# Changes to a minibinder against a bacterial histidine phosphatase family protein

The target was a bacterial histidine phosphatase family protein.

Target sequence: MSSPGSAPPVVMFIRHGEKPADDGPPHGVNVHGEHDPHGLSVRGWTRAGALAALFAHAPSGAHPGVVRPSRVMATEASDEAKSRREVDTARPTADRLGTPLEDGHSHGEEKEVAAEVLSKPESTLIVWHHGTIATLVREFALVNARDVPERWPEERFDLIWVLTREPGSDLAYRFSVVPQGLLVDDRGDVAM

Starting binder: MAKSSMKEDILEIAKMGMRLKMTIEGALKRMGVDTDDDKAIEEAIKDPEYDKYAEEILDEILNN

Folding the sequences together gives this model.
């Protein structure tokens, strides 16, 4: 029989916060407050801070299935993807929760990330590149894999993808989507 | 342990740089928001005036 807590009860995935316009405004700024086209817009930084509050106060009825994570992970910048937006988005939550930000994996390492998450019992938040979040989610055994979209919707910054361990199952998670509902024009629907 | 305020959570960005803190606090203050009132902040960041003021303030800071 499997050990209790050998894998996390909940795994949650978000995209980074809003990016600047190519020829801004909105302007990009880095963590030091300097102009940086690879940083977040001020709306993106506002979202990052509001997400810290959302996760620190979870669970709540407003975000069914979302829990307070014990681990926070973000994809690391690389030569091919120089943006640090995932790290920037995740840092306020990691700091608020008093946990290290784990940023040792890059885009393309989805199998390694899933294995790392599954090796520990802590419910985890992962901030990942939208182009491969669906690939990462599909590394988990899912009872409803057909519900996972082919791609994260490129226009959405305001969703949480949630995997919840099926009670009494050795095998599988259930996929669901929860709207963040944090900023102006955030949608209450989960259409993808 | 005491609850963190939404002000503190959003302004954890301020550890990251004074300009970003000034921008966010400045936008809230232009809206007349009591930054010790979490509900007021929650309402403010859902108001299109917040984005408008925040971008104006940041643009001024970056262009001066």

All structures and outcomes here came from computation, not from binding measurements.

## E to K at position 55

The binder's E55, in helix 4, lay against target P26 and V42. With lysine there, predicted affinity fell sharply, and the starting binder remained the running best. The variant could not be placed reliably on the target. The charge reversal may have been unfavorable near target R43.

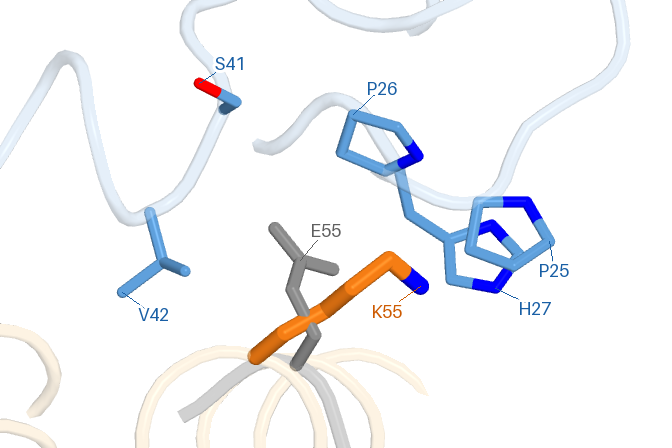
E to K at position 55 on the earlier pose, with the old side chain gray, the new one orange and target residues, including P26, H27 and V42, blue. Each close-up shows one of several predicted models, with close polar atoms joined by dashes; some don't hold up in repeat predictions, and the text doesn't count them.

## S to D at position 4, E to Y at position 55, L to I at position 58

Binder S4 grazed target H57 and R96, E55 met P26 and V42, and L58 rested on V29. Changing all three lowered predicted affinity greatly, and the design was dropped. No dependable pose emerged. Losing E55 again was a plausible cause, though either other change could have contributed.

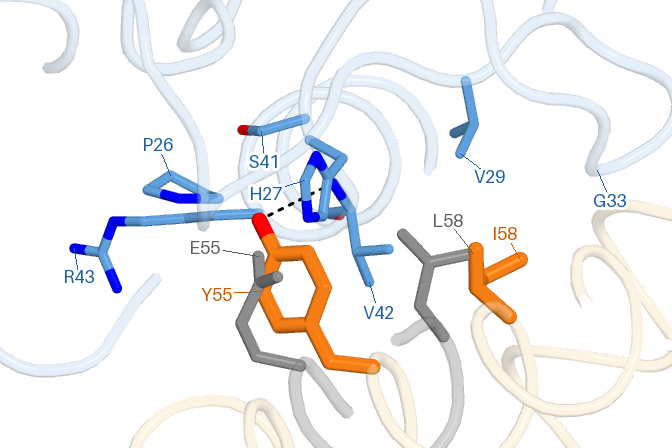
E to Y at position 55 and L to I at position 58, with target P26, V29 and V42.

## D to S at position 9, R to I at position 19

In the binder's first helix, D9 touched target A53 and formed a salt bridge with R96, while R19 in helix 2 lay on target G33. Predicted affinity rose, making this design the running best.

S9 sat against target G49 and hydrogen-bonded to R96 and the A53 backbone, and I19 contacted target G33 and E34. Binder M6 gained packing on target A50 and A53, and the S5 backbone bonded to target R96, although binder G17 lost its backbone bond to target V31. The smaller serine may have let helix 1 settle closer, but neither change was tested alone.

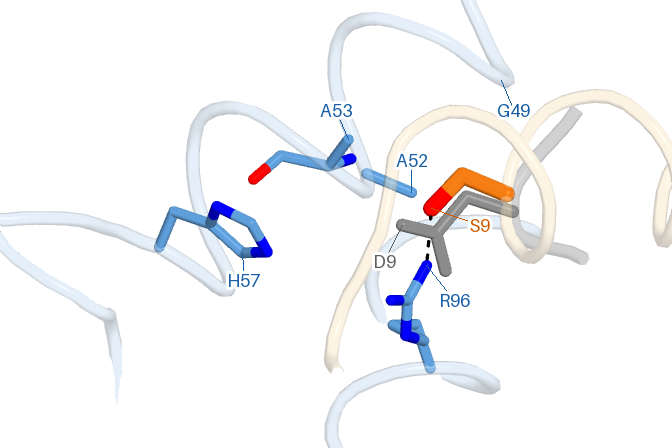
D to S at position 9, with target G49, A53 and R96.

## E to V at position 8, S to D at position 9, I to E at position 13

Binder E8 had a salt bridge to target R96, S9 bonded to A53 and R96, and I13 covered W45, G49 and P92. A large fall in predicted affinity left the running best unchanged.

The binder shifted, none of the new residues kept a steady contact, and its I10 came off target T46 and G49. Removing a salt bridge while putting carboxylates against a largely nonpolar patch probably dislodged helix 1.

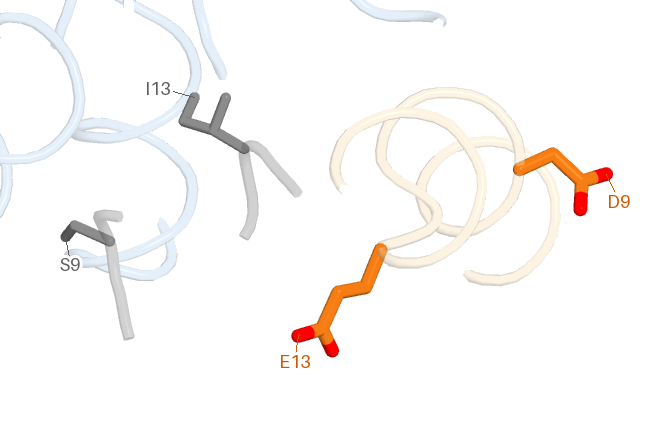
S to D at position 9 and I to E at position 13, with the earlier binder laid onto the new pose.

## S to D at position 9, L to A at position 58

Binder S9 fitted against target G49, A53 and R96, and L58 leaned on target H27 and V29. Predicted affinity fell steeply, so neither change was kept. There was no trustworthy pose to inspect. Aspartate may have undone the closer seating of helix 1, while alanine probably removed useful packing from helix 4.

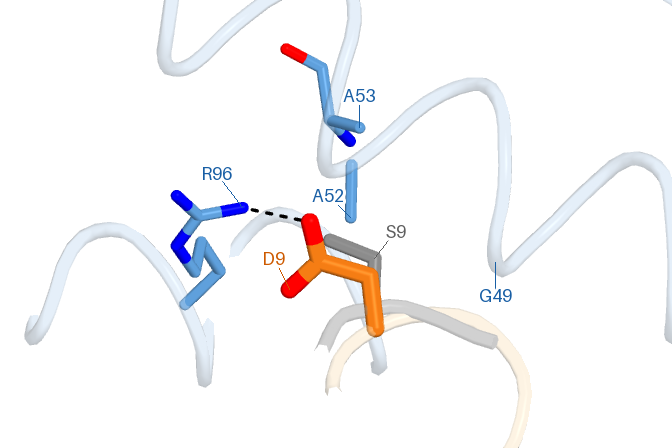
S to D at position 9, with target G49, A52, A53 and R96.

## I to T at position 24

In the running best, I24 of helix 2 only brushed target V42. Threonine brought a large drop in predicted affinity and was discarded.

T24 lightly touched target V42 and T46, while binder I10 lost its packing on target G49 and A50. The local contacts hardly explained so large a fall; perhaps isoleucine supported the binder's own core.

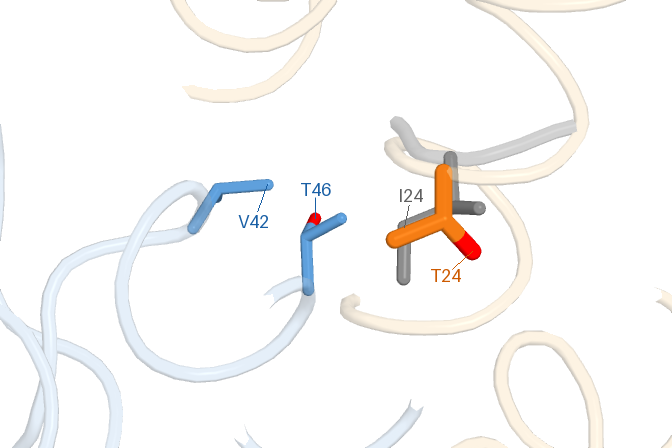
I to T at position 24, with target V42 and T46.

## S to T at position 9, Y to F at position 50

Binder S9 hydrogen-bonded to target A53 and R96, and Y50 both contacted and hydrogen-bonded to target T46. Predicted affinity fell far below that of the running best, and the pose became uncertain. Phenylalanine lacks tyrosine's hydroxyl, and threonine adds a methyl in what looked like a tight spot, so either could have been responsible.

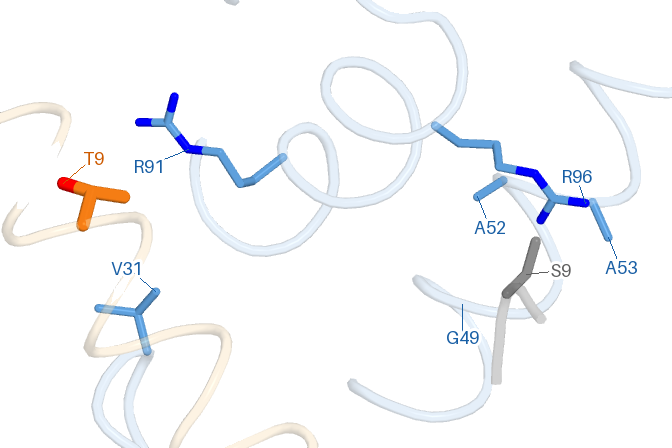
S to T at position 9 on the earlier pose, with target G49, A53 and R96.

## M to W at position 16, Y to F at position 50

The binder's loop residue M16 lay against target V31 and W45, and Y50 bonded to target T46. This pair cut predicted affinity heavily and was set aside, with no reliable placement. Its recurrence cast suspicion on the lost Y50 hydroxyl, but a bulky tryptophan might also have crowded the loop.

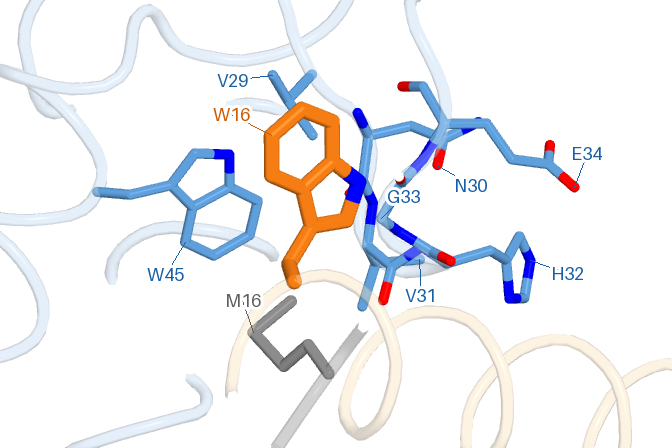
M to W at position 16 on the earlier pose, with target V31 and W45.

## I to Y at position 45

Binder I45, in helix 3, nestled against target T46 and L183 and made a backbone hydrogen bond with V184. Predicted affinity dropped sharply with tyrosine, so isoleucine stayed. No convincing complex was obtained. The long aromatic side chain probably did not fit, which could also have broken the backbone pairing.

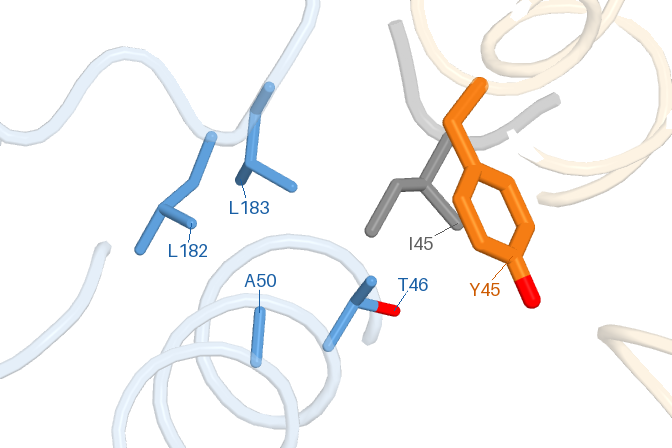
I to Y at position 45 on the earlier pose, with target T46, L182 and L183.

## L to A at position 20

From helix 2, binder L20 reached target V29 and W45. Trimming it to alanine caused a large fall in predicted affinity, and leucine was retained. The pose was unresolved, but a methyl group was probably too short to cover that hydrophobic patch.

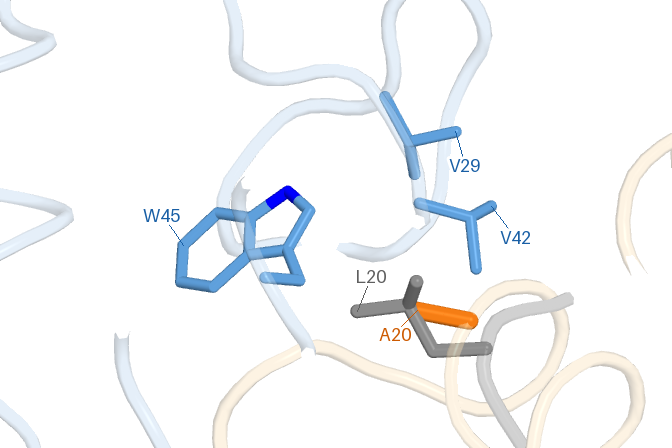
L to A at position 20, with target V29, V42 and W45.

## I to N at position 13, D to N at position 47, P to N at position 48

Binder I13 contacted target W45, G49 and P92, while D47 skimmed target V184 and P48 rested on it. With the three asparagines, predicted affinity rose, and this design became the running best.

All three made only light contact with the target: N13 with P92 and D95, N47 with V184, and N48 with V184 and D185. However, binder K15 gained a salt bridge to target D95, and G17 recovered its backbone bond to target V31, while binder I10, I19 and L58 each lost some packing. The gain may have come from a rearranged loop after helix 1, though no single change could be credited.

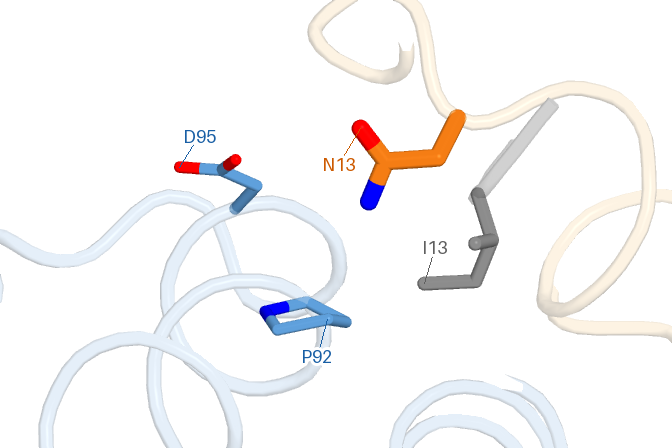
I to N at position 13, with the earlier binder laid onto the new pose beside target P92 and D95.

## N to W at position 47

Binder N47 made only glancing contact with target V184. Predicted affinity fell steeply with tryptophan, which was not carried forward. The binder had no well-defined placement, and so slight a contact did not explain the loss. The large ring may have distorted the turn between helices 3 and 4.

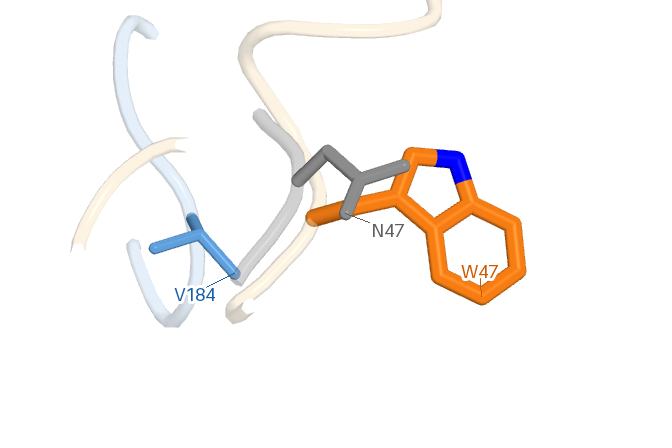
N to W at position 47 on the earlier pose, with target V184.

## L to F at position 20

Binder L20 now sat against target W45. Phenylalanine lowered predicted affinity, and the running best stood. F20 still contacted W45, so the contacts gave no clear reason. Taken with the alanine result, this suggested that leucine's size and shape mattered as well as its hydrophobicity.

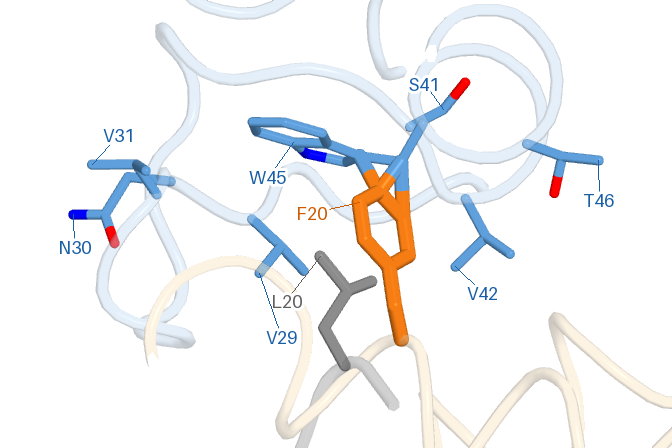
L to F at position 20, with target V29, V31, V42 and W45.

## L to M at position 58

Binder L58 lay on target V29. Predicted affinity rose with methionine, giving a new running best. M58 kept that contact and also reached target V42, probably because its longer, flexible side chain could span both valines.

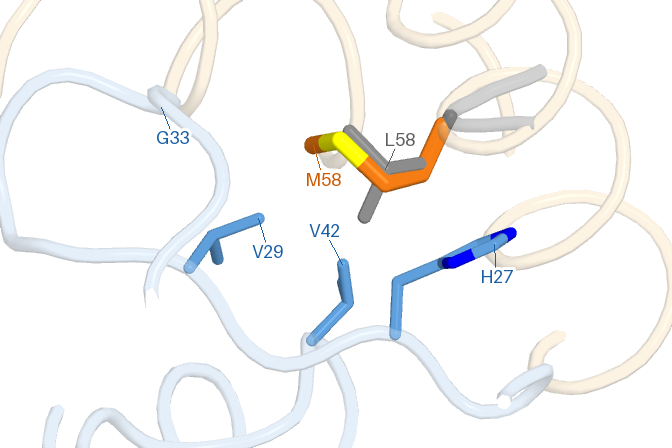
L to M at position 58, with target H27, V29 and V42.

## N to D at position 47

Binder N47 still just brushed target V184. Restoring aspartate left predicted affinity about level, and the running best kept asparagine. D47 made the same light contact, and binder M16 gained packing on target W45. Size apparently mattered more than charge in this turn.

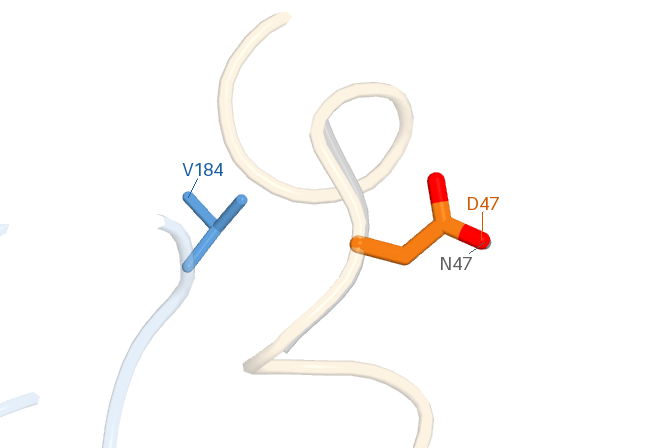
N to D at position 47, with target V184.

## The overall best design

The best design carried S9, N13, I19, N47, N48 and M58. Its predicted affinity was far above that of the starting binder, and its interface was modelled with confidence.

Best binder: MAKSSMKESILENAKMGMILKMTIEGALKRMGVDTDDDKAIEEAIKNNEYDKYAEEIMDEILNN

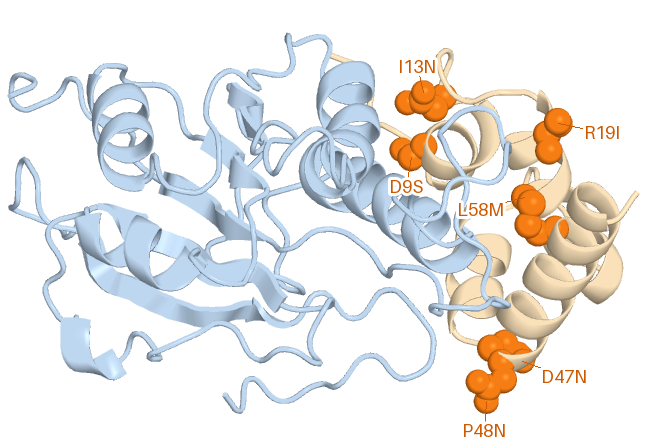
The whole complex, with the target pale blue, the binder pale orange and side chains that differ from the start as orange spheres.

## What the predictions favored

The predictions favored closely fitted, nonaromatic hydrophobic side chains on the binder: L20 against target V31 and W45, I45 against T46 and L183, and M58 across V29 and V42. In helix 1, they favored a small serine at position 9, with M6 and I10 alongside, over target G49, A50 and A53.

Polar contacts surrounded this packing. Binder E8, K15 and D51 paired with target R96, D95 and R43, respectively. Binder Y50 hydrogen-bonded to target T46, and E55 and D59 to target H27, while the backbones of G17 and I45 paired with target V31 and V184.

Single changes argued against lysine at binder position 55, alanine or phenylalanine at 20, threonine at 24, tyrosine at 45 and tryptophan at 47. Aspartate at 9, glutamate at 13 and phenylalanine at 50 also looked unfavorable, though only in combination with other changes.